# A nanobody against a Bacillota S9 peptidase, mutation by mutation

The target was a peptidase S9 prolyl oligopeptidase catalytic domain-containing protein from Bacillota: MGWSVFQYENNFISTTREEANGIPFLKFRPKGYEGALPTVIFYHGWHSSKEFIRFNAMTIATFGYQIIVPDALHHGERDVIDYDNPGTIEKYLWKIILQSIRESRQFIDTIVNHHEADATRLGIMGSSMGAITAGGILVENPDVKCLIGLNGTFAWQEAIKRKYMPEPSEVDKELIRCYDPLNNRDKIKEKAILILHGVGDTSVPIETQRLFYNEVRPLYIKKPSNIQLIEVSNINHKITMGMMEDAVTWLKEHL

The starting nanobody (VHH) was: QVQLVESGGGVVQPGRSLRLSCAASGITFFWSYMGWYRQAPGKQRELVAYISSSGDEIRYADSVKGRFTISRDNSKNTMYLQMNSLKPEDTAVYYCARKYQNSDRADYWGQGTQVTVSS

Folding the sequences together gives this model.
């Protein structure tokens, strides 16, 4: 049983189910505001959906942000596949990540043009698979101001090499190399990047985020505080309330 | 190629211990549920214990609860089964396998290792 029952409304946050270019999404928006808001697109993890992170999205929205939570391919309302079959991860994980990156320019354009997002205050965040996705979307979309990754990796090829992530198909290897955030340092330097990671994470070990941080941080000469790695002690592959506090703090400073 | 290789089986007296190991290659071990299964002579293969990819979800058959401990070391692509207080009823071929998340099914199996508990 998943987190399938969701009440879309409360007294302070408007929640609507929307669709753009065949991509279903939830939109969380503070009530009583008209016009453009700073906007964060929040990508969910593997075997999850837009509904599973609704309370995290609502929490951030209470601080004055519009939150957009799309379904990744083969999740939620998008042709769900058999996640119980263990071979599914090898076959689909990278294809789903790469599809979200491929569709991201048009999706962001639609959010800006039709969903009252402030084009100068756009952020991307995600957890697990969604964090990996968010890193690639930052590489593809230079107008995005900040990135928040929860329990993911921004050193994709190294994570594959260490067997933390499935081996991609031959056809996908070049795209993975091209979008790997660690291979795109010049495109992402000076962007506001927050990395939140449980030290005990056995699904996506922290070591490749440490590698990314150590390789990229020296490039932040003018604003060293625009990149931060927060290691959360005694936490496995989980989003904590403390991580949400850190995420909101980051958005207030950088978005 | 997928390979699941069990080791650590043998012949022991009742009340003694054995530790089984399963070395995995060719699968995404970090993201895989893994299980230990056994098949006694003339019986159906049964799930003994399983462990989720992160190690946070562990379950045991009632017949081994309190005596057996499943664990994994993802850095070594290895799963373990510590078998304490062994009984003659534990005599079986033990298999490691990559388990489906929501059923006792598996898609890849090891060759098996014999465990014999007898005086």
């Amino acid at each position: 049983m998943g987190w399938s029952v969701f009440q879309y409304e409360n007294n302070f946050i408007s929640t609507t189910r929307e669709e753009a270019n065949g991509i279903p999404f939830l939109k969380f928006r503070p009530k009583g505001y008209e016009g453009a808001l700073p906007t964060v697109i929040f990508y969910h993890g593997w075997h999850s959906s837009k509904e599973f992170i609704r309370f995290n999205a609502m929490t951030i929205a209470t601080f004055g942000y519009q939150i957009i939570v799309p379904d990744a391919l083969h999740h939620g309302e998008r042709d769900v596949i058999d996640y119980d079959n263990p071979g599914t991860i090898e076959k689909y994980l990278w294809k789903i990540i790469l599809q979200s990156i491929r569709e991201s320019r048009q999706f962001i354009d639609t959010i800006v043009n039709h969903h009252e997002a402030d084009a100068t205050r756009l952020g991307i965040m995600g957890s697990s698979m969604g964090a990996i996705t968010a890193g690639g979307i930052l590489v593809e979309n230079p107008d995005v101001k900040c990135l928040i990754g929860l329990n993911g990796t921004f050193a994709w090829q190294e994570a594959i090499k260490r067997k933390y992530m499935p081996e991609p198909s031959e056809v996908d290897k070049e795209l993975i190399r091209c979008y790997d955030p660690l291979n795109n340092r010049d495109k992402i330097k000076e962007k506001a990047i927050l990395i939140l990671h449980g030290v005990g994470d056995t699904s996506v070990p922290i070591e490749t985020q440490r590698l990314f941080y150590n390789e990229v941080r020296p490039l932040y000469i003018k604003k060293p505080s625009n990149i931060q790695l927060i290691e959360v002690s005694n936490i496995n592959h989980k989003i904590t309330m403390g991580m949400m506090e850190d995420a909101v703090t980051w958005l207030k400073e950088h978005l | 190629q997928v390979q699941l290789v069990e080791s650590g089986g043998g012949v022991v007296q009742p009340g003694r211990s054995l530790r089984l190991s399963c070395a995995a290659s060719g699968i995404t071990f970090f993201w895989s549920y893994m299980g230990w299964y056994r098949q006694a002579p003339g019986k159906q293969r049964e799930l003994v214990a399983y462990i989720s990819s992160s190690g946070d979800e562990i379950r045991y058959a009632d017949s081994v609860k309190g005596r057996f401990t499943i664990s994994r070391d993802n850095s070594k692509n290895t799963m373990y089964l510590q078998m304490n207080s062994l009984k003659p009823e534990d005599t079986a071929v033990y298999y490691c396998a990559r388990k489906y998340q929501n059923s006792d099914r598996a898609d890849y199996w090891g060759q098996g290792t014999q465990v014999t508990v007898s005086s």

The site consisted mostly of loops. The nanobody's CDR1 lay against target residues W46, I89, E90, K163 to P166, S203 and P205. CDR2 reached target T202 and K238, with the binder's framework residue N74 hydrogen-bonding to the T202 backbone, while CDR3 ran along the target loop from D84 to P86. Residues are numbered sequentially along each chain, without an antibody numbering scheme.

Every structure and binding outcome here came from computation rather than experiment. Each nanobody mutant was built from the running best and compared with it.

## CDR3 on the D84 loop, and the neighbouring CDRs

The first mutant combined I27F with Y100G and was predicted to diminish binding. Binder I27 had only grazed target E90, whereas the ring of binder Y100 had rested along target D84, N85 and P86. The mutant could not be placed reliably on the target. Glycine removes that ring and loosens the backbone, a plausible cost, but the effects of the two mutations could not be separated.

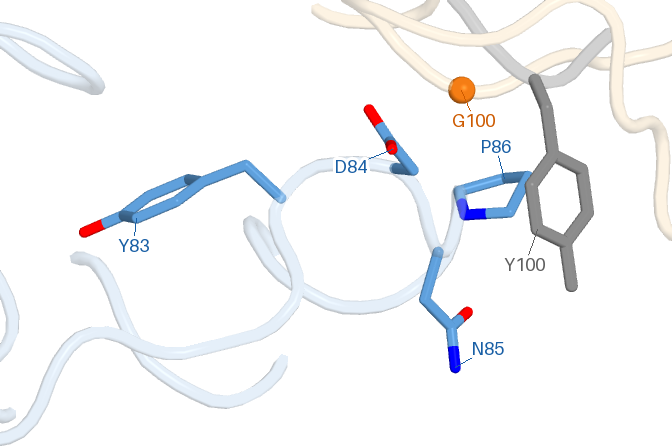
Y100G beside target Y83, D84, N85 and P86, with the old side chain in gray, the new one in orange and target residues in blue. The close-ups each come from a single predicted structure, whose polar contacts are dashed; some don't hold up in repeat predictions, and the text doesn't count them.

N102K left predicted binding about the same and was not kept. Binder N102 had hydrogen-bonded to target D84 and leaned against it. The lysine stayed against D84 with a backbone hydrogen bond, and binder Q101 gained a backbone hydrogen bond there too. A positive charge beside an aspartate looks attractive, but no salt bridge appeared.

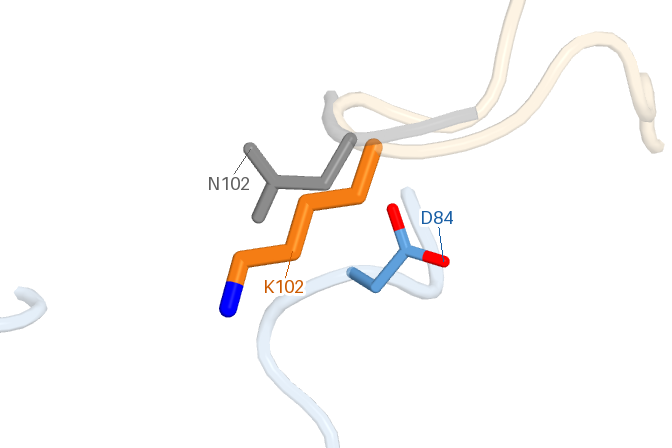
N102K next to target D84.

Together, I27T, W31L and S54N were predicted to diminish binding sharply. Binder W31 had nestled against target W46, I89 and M165 and hydrogen-bonded to the backbone of Y164 and S203. Binder S54 had made a backbone hydrogen bond to target T202, and I27 had little contact to lose. No dependable complex emerged. Leucine is hydrophobic but lacks the indole's broad face and NH, which made W31L a reasonable suspect, though an unproven one.

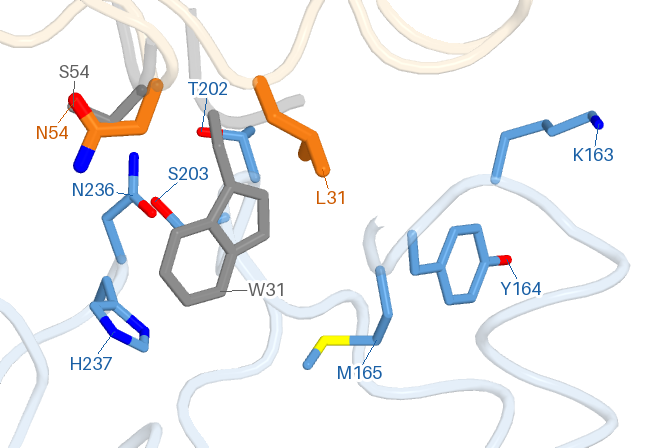
W31L and S54N, laid onto the earlier pose, among target Y164, M165, T202, S203 and N236.

Pairing Q101Y with N102K was also predicted to diminish binding greatly. Both binder positions had held target D84, Q101 through a hydrogen bond between the backbones, and the model no longer settled on a convincing arrangement. Since N102K alone had been neutral, suspicion fell on the tyrosine.

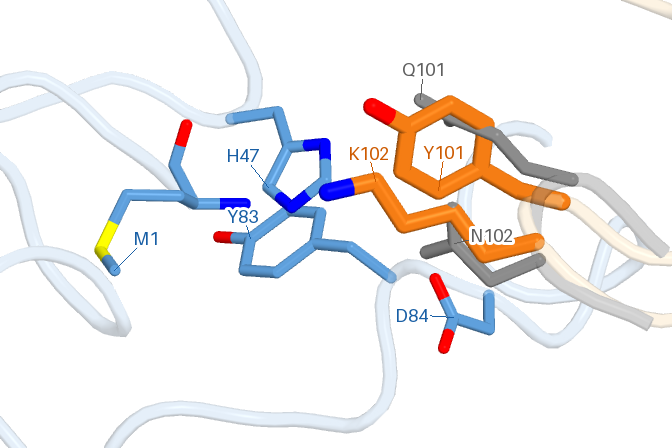
Q101Y and N102K, superimposed on the earlier pose, near target H47, Y83 and D84.

Q101Y by itself was predicted to diminish binding severely, so the lysine was not needed for the loss. Tyrosine could in principle make the same backbone bond to target D84, and without a trustworthy structure the contacts offered no explanation. Perhaps its rigid ring fitted poorly where the flexible glutamine had been accommodated.

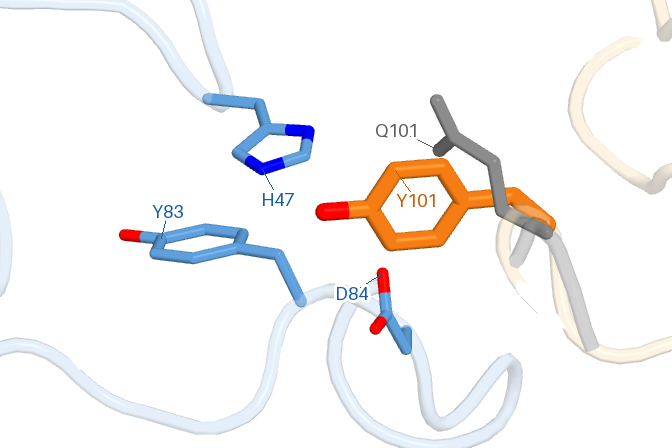
Q101Y, laid onto the earlier pose, with target H47, Y83 and D84.

## CDR1 and CDR2 around Y164 and T202

For W31P, the prediction was greatly diminished binding, with no reliable placement. Proline cannot span the hydrophobic surface of target W46, I89 and M165 as tryptophan had. It also has no NH to donate and constrains the backbone, so lost packing, lost hydrogen bonding and a distorted CDR1 could all have contributed.

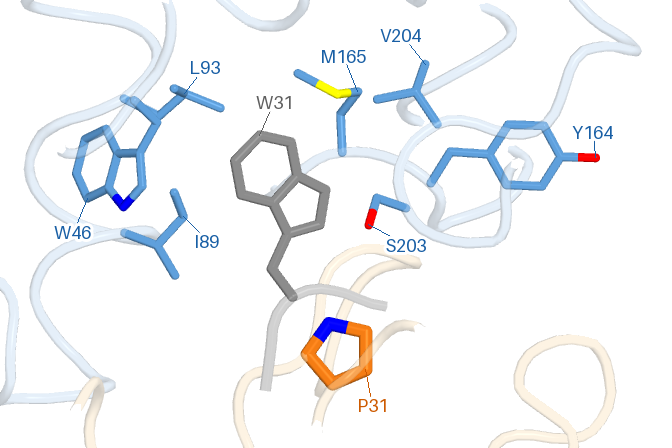
W31P, set on the earlier pose, among target W46, I89, Y164, M165 and S203.

S54Y was predicted to diminish binding by a wide margin. The small binder serine had sat close enough to target T202 for a backbone hydrogen bond, while the mutant's position on the target was uncertain. A large ring may have prevented that close approach.

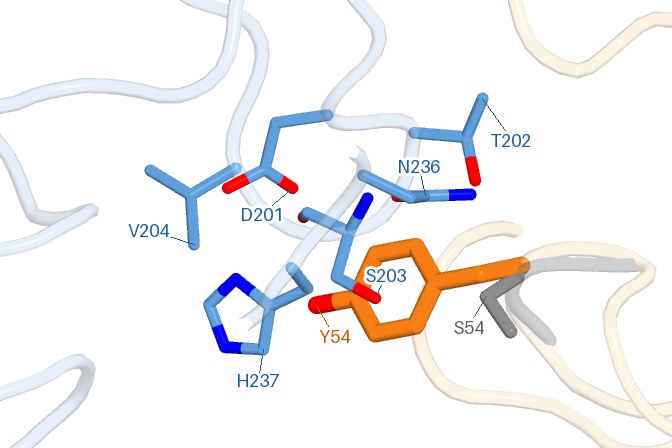
S54Y, superimposed on the earlier pose, near target T202, S203, N236 and H237.

F30Y with R100 in place of tyrosine (Y100R) was predicted to boost binding, and this mutant became the running best. Binder Y30 lay against target K163, Y164 and P205, just as the phenylalanine had. Binder R100 kept contact with target D84 but gave up N85 and P86. Nearby, binder R98 left target P86 and its salt bridge with E90 to engage D84, and binder N102 lost its hydrogen bond to D84. In CDR2, D56 gained packing and a hydrogen bond with target N236. With so much rearranged, this mutant alone could not show which mutation had helped.

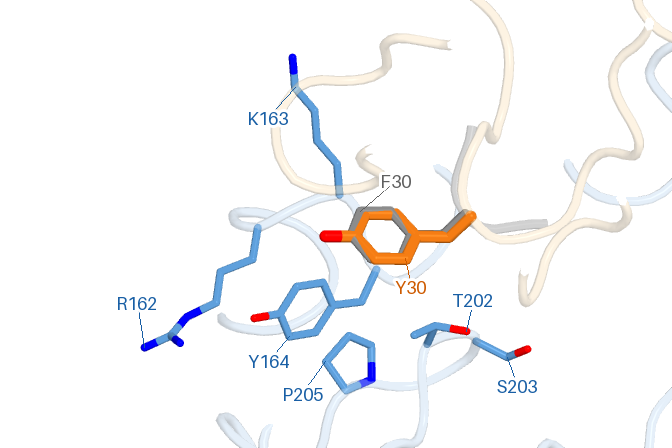
F30Y beside target K163, Y164 and P205.

On that new background, S54D was predicted to diminish binding steeply. No credible complex remained to show what became of the backbone bond to target T202. Aspartate is fairly small, so charge seemed a likelier cause than bulk: a carboxylate here might have been partly buried without a partner, or repelled by the binder's own D56.

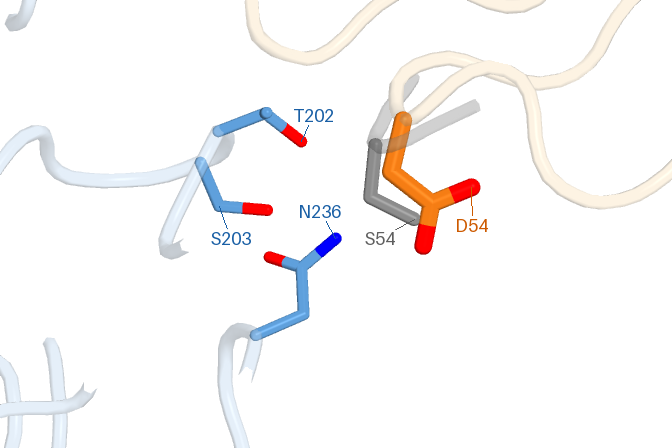
S54D near target T202, S203 and N236.

## The E90 and N236 sides of the site

T28H was predicted to diminish binding heavily. Binder T28 had hydrogen-bonded to target E90 through both backbone and side chain while touching P166. The histidine mutant could not be positioned with any certainty. Its imidazole may have surrendered the threonine's hydroxyl bond without supplying enough in return.

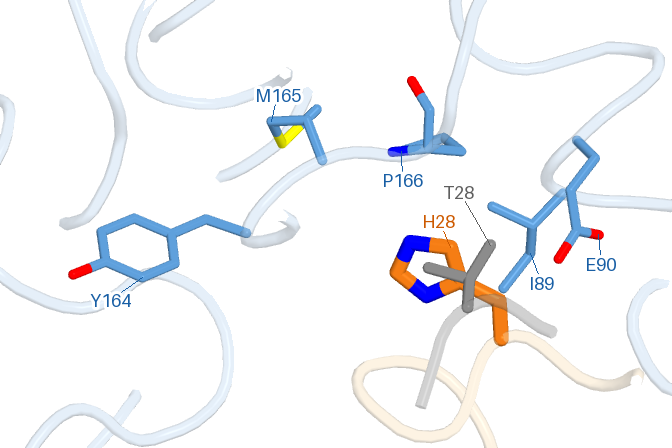
T28H among target I89, E90, Y164, M165 and P166.

S54N alone made no appreciable difference to predicted binding, and serine stayed. Binder N54 preserved the backbone bond to target T202 and added packing and a backbone bond with N236, while binder D56 lost its hold on N236. The gain and loss apparently cancelled. Tolerance of this neutral counterpart of aspartate supported charge as the trouble with S54D, and suggested that S54N had not been the main problem when combined with I27T and W31L.

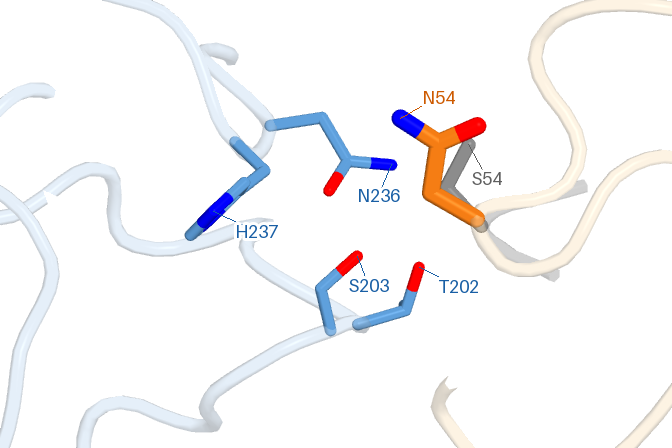
S54N with target T202, S203, N236 and H237.

The combination of T28V and R100H was predicted to diminish binding. Binder V28 kept the backbone bond to target E90 and lay against E90, M165 and P166, but had no hydroxyl for the side-chain bond. Binder H100 covered target D84, N85 and P86, binder R98 returned from the D84 backbone to P86 and E90, and binder N102 regained its bond to D84. Meanwhile, binder D56 let go of target N236. The lost polar contacts may have outweighed the gains, although neither mutation was tested alone.

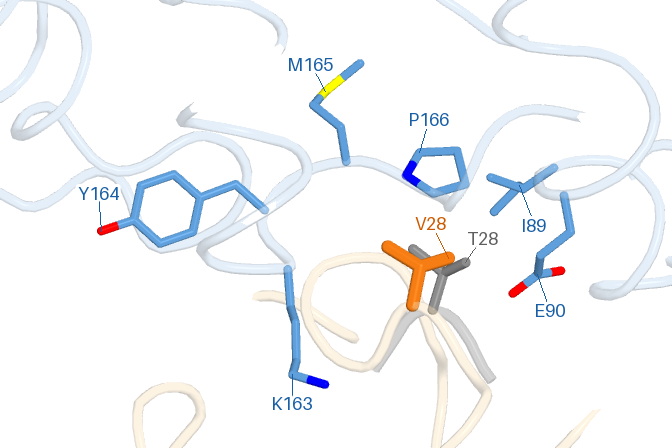
T28V beside target E90, M165 and P166.

With D56L, binding was predicted to diminish drastically, and the modelled complex was unreliable. In the running best, binder D56 had hydrogen-bonded to target N236, and in the starting design it had formed a salt bridge with target K238. Leucine is similar in shape but can do neither, which suggested that this patch needed a polar partner.

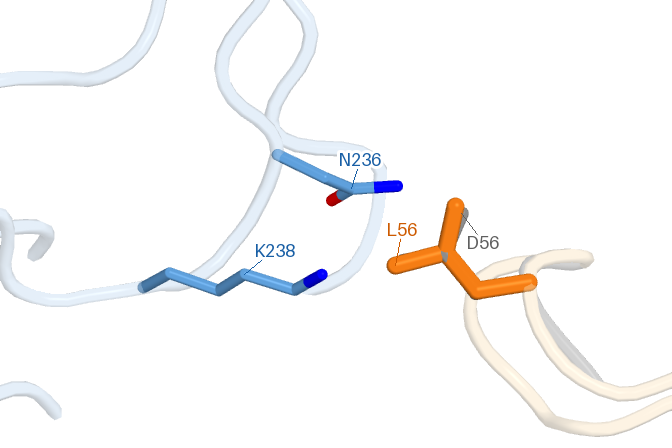
D56L, laid onto the earlier pose, near target N236 and K238.

## CDR1 and CDR3 across the Y164 and D84 loops

A mutant carrying Y30K, R98L and Y108A was predicted to diminish binding greatly. It removed the binder ring that had rested on target K163, Y164 and P205, the arginine that had formed a salt bridge with target D84, and the tyrosine that had touched target P86. It also put a lysine near the positive charge of K163. Any of these could have mattered, and there was no dependable structure to decide among them.

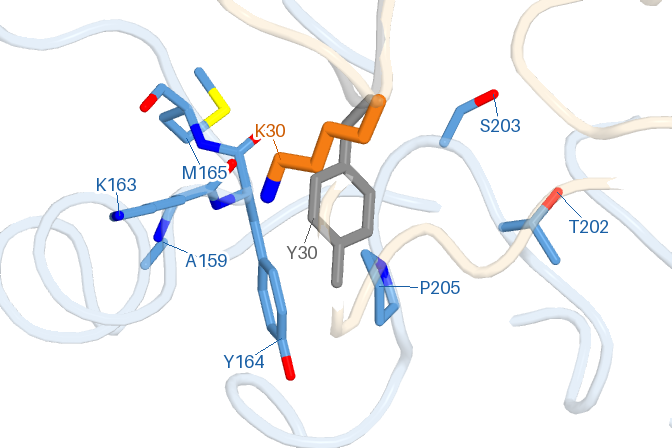
Y30K, set on the earlier pose, by target K163, Y164 and P205.

R98K, R100S and N102Q, made together, were predicted to diminish binding sharply. All three binder positions had faced target D84: R98 with a salt bridge and a bond to its backbone, R100 through packing, and N102 only marginally. The mutant found no convincing placement. Lysine keeps the charge but lacks arginine's spread of hydrogen-bond donors, and serine offers little surface, so the grip on this loop may have weakened in several places at once.

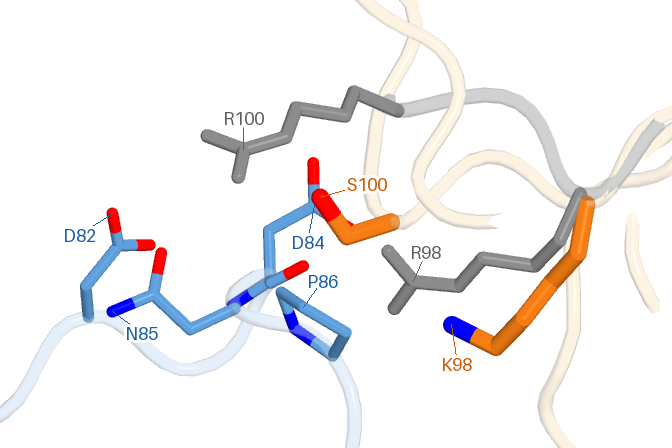
R100S and R98K, superimposed on the earlier pose, along target D82, D84, N85 and P86.

The reversion R100Y was predicted to boost binding and was carried forward. The binder's ring again extended along target D84, N85 and P86. Binder R98 traded its bond to the D84 backbone for contact with P86 and the salt bridge with E90, and binder Q101 gained a main-chain bond with D84, although binder D56 lost target N236. A flat ring apparently suited this loop better than an added positive charge.

The running best now differed from the start only by F30Y, so the earlier gain could be assigned to that mutation, in spite of Y100R. Tyrosine and phenylalanine touched the same target residues, leaving the benefit of the hydroxyl unexplained.

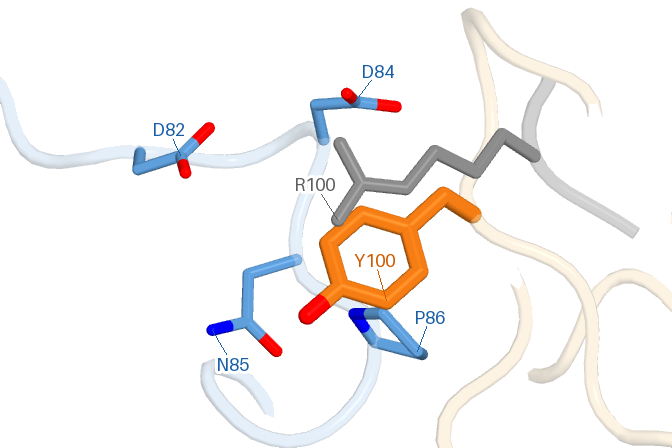
R100Y along target D82, D84, N85 and P86.

Combining T28Y, Q101R and N102K was predicted to boost binding, and all three were kept. Binder Y28 retained the backbone bond to target E90 and lost threonine's side-chain bond, but spread across target I89, E90, Y164, M165 and P166 and hydrogen-bonded to the Y164 backbone. Binder W31 gave up its own bond to Y164 and its contacts with target L93 and M165, settling against S203 and H237 instead. In CDR3, R101 kept the main-chain bond to target D84 and reached target H47, while K102 still touched D84 without a hydrogen bond.

Tyrosine's longer reach may have repaid the lost threonine bond in a way that histidine and valine could not. Still, neither T28Y nor Q101R was tested alone, and N102K had been neutral on a different background, so the credit belonged to the set.

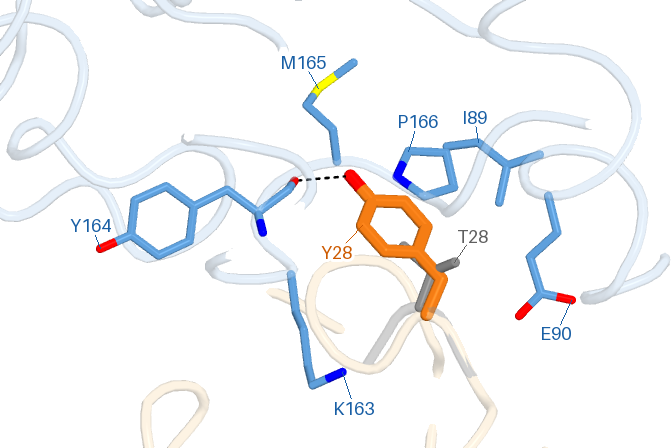
T28Y among target I89, E90, Y164, M165 and P166.

## The whole interface

That mutant was the best overall, differing from the start by T28Y, F30Y, Q101R and N102K. It was predicted to bind far better than the starting nanobody, and its interface was modelled with confidence.

Its sequence was: QVQLVESGGGVVQPGRSLRLSCAASGIYFYWSYMGWYRQAPGKQRELVAYISSSGDEIRYADSVKGRFTISRDNSKNTMYLQMNSLKPEDTAVYYCARKYRKSDRADYWGQGTQVTVSS

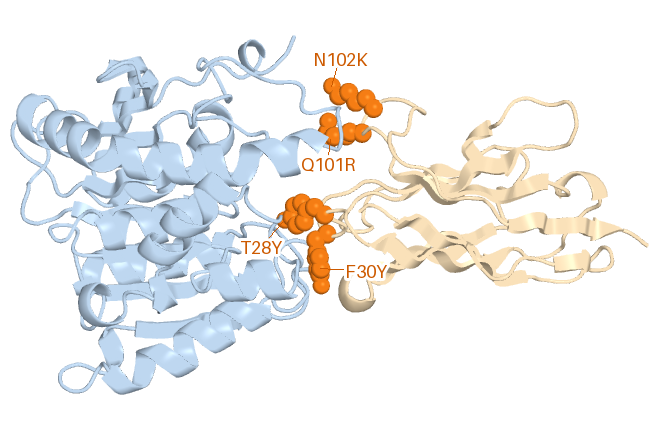
The final complex, with the target in pale blue, the binder in pale orange and the side chains that differ from the start as orange spheres.

In CDR1, the predictions favored large aromatic side chains able to donate hydrogen bonds. These were tryptophan at binder position 31 against target W46 and I89, tyrosine at 30 against target K163, Y164 and P205, and, as part of a combination, tyrosine at 28 between target E90 and the Y164 loop. Proline at 31 and histidine at 28 were each strongly disfavored.

In CDR2, they favored a small, uncharged polar residue at 54, either serine or asparagine, beside target T202, whose backbone was also held by binder N74. Aspartate at 56 suited the patch formed by target N236 and K238. The substitutions to avoid were a bulky ring or a negative charge at 54, and hydrophobic leucine at 56.

In CDR3, the predictions favored arginine at 98 paired with target E90, tyrosine at 100 lying along target D84 to P86, and a backbone bond from 101 to target D84. Flexible glutamine or arginine was accommodated at 101, where tyrosine was strongly disfavored, and 102 accepted asparagine or lysine. Positive charge added at 100 or 102 brought no predicted gain by itself, so this loop appeared to reward a close fit along its backbone more than simple charge matching.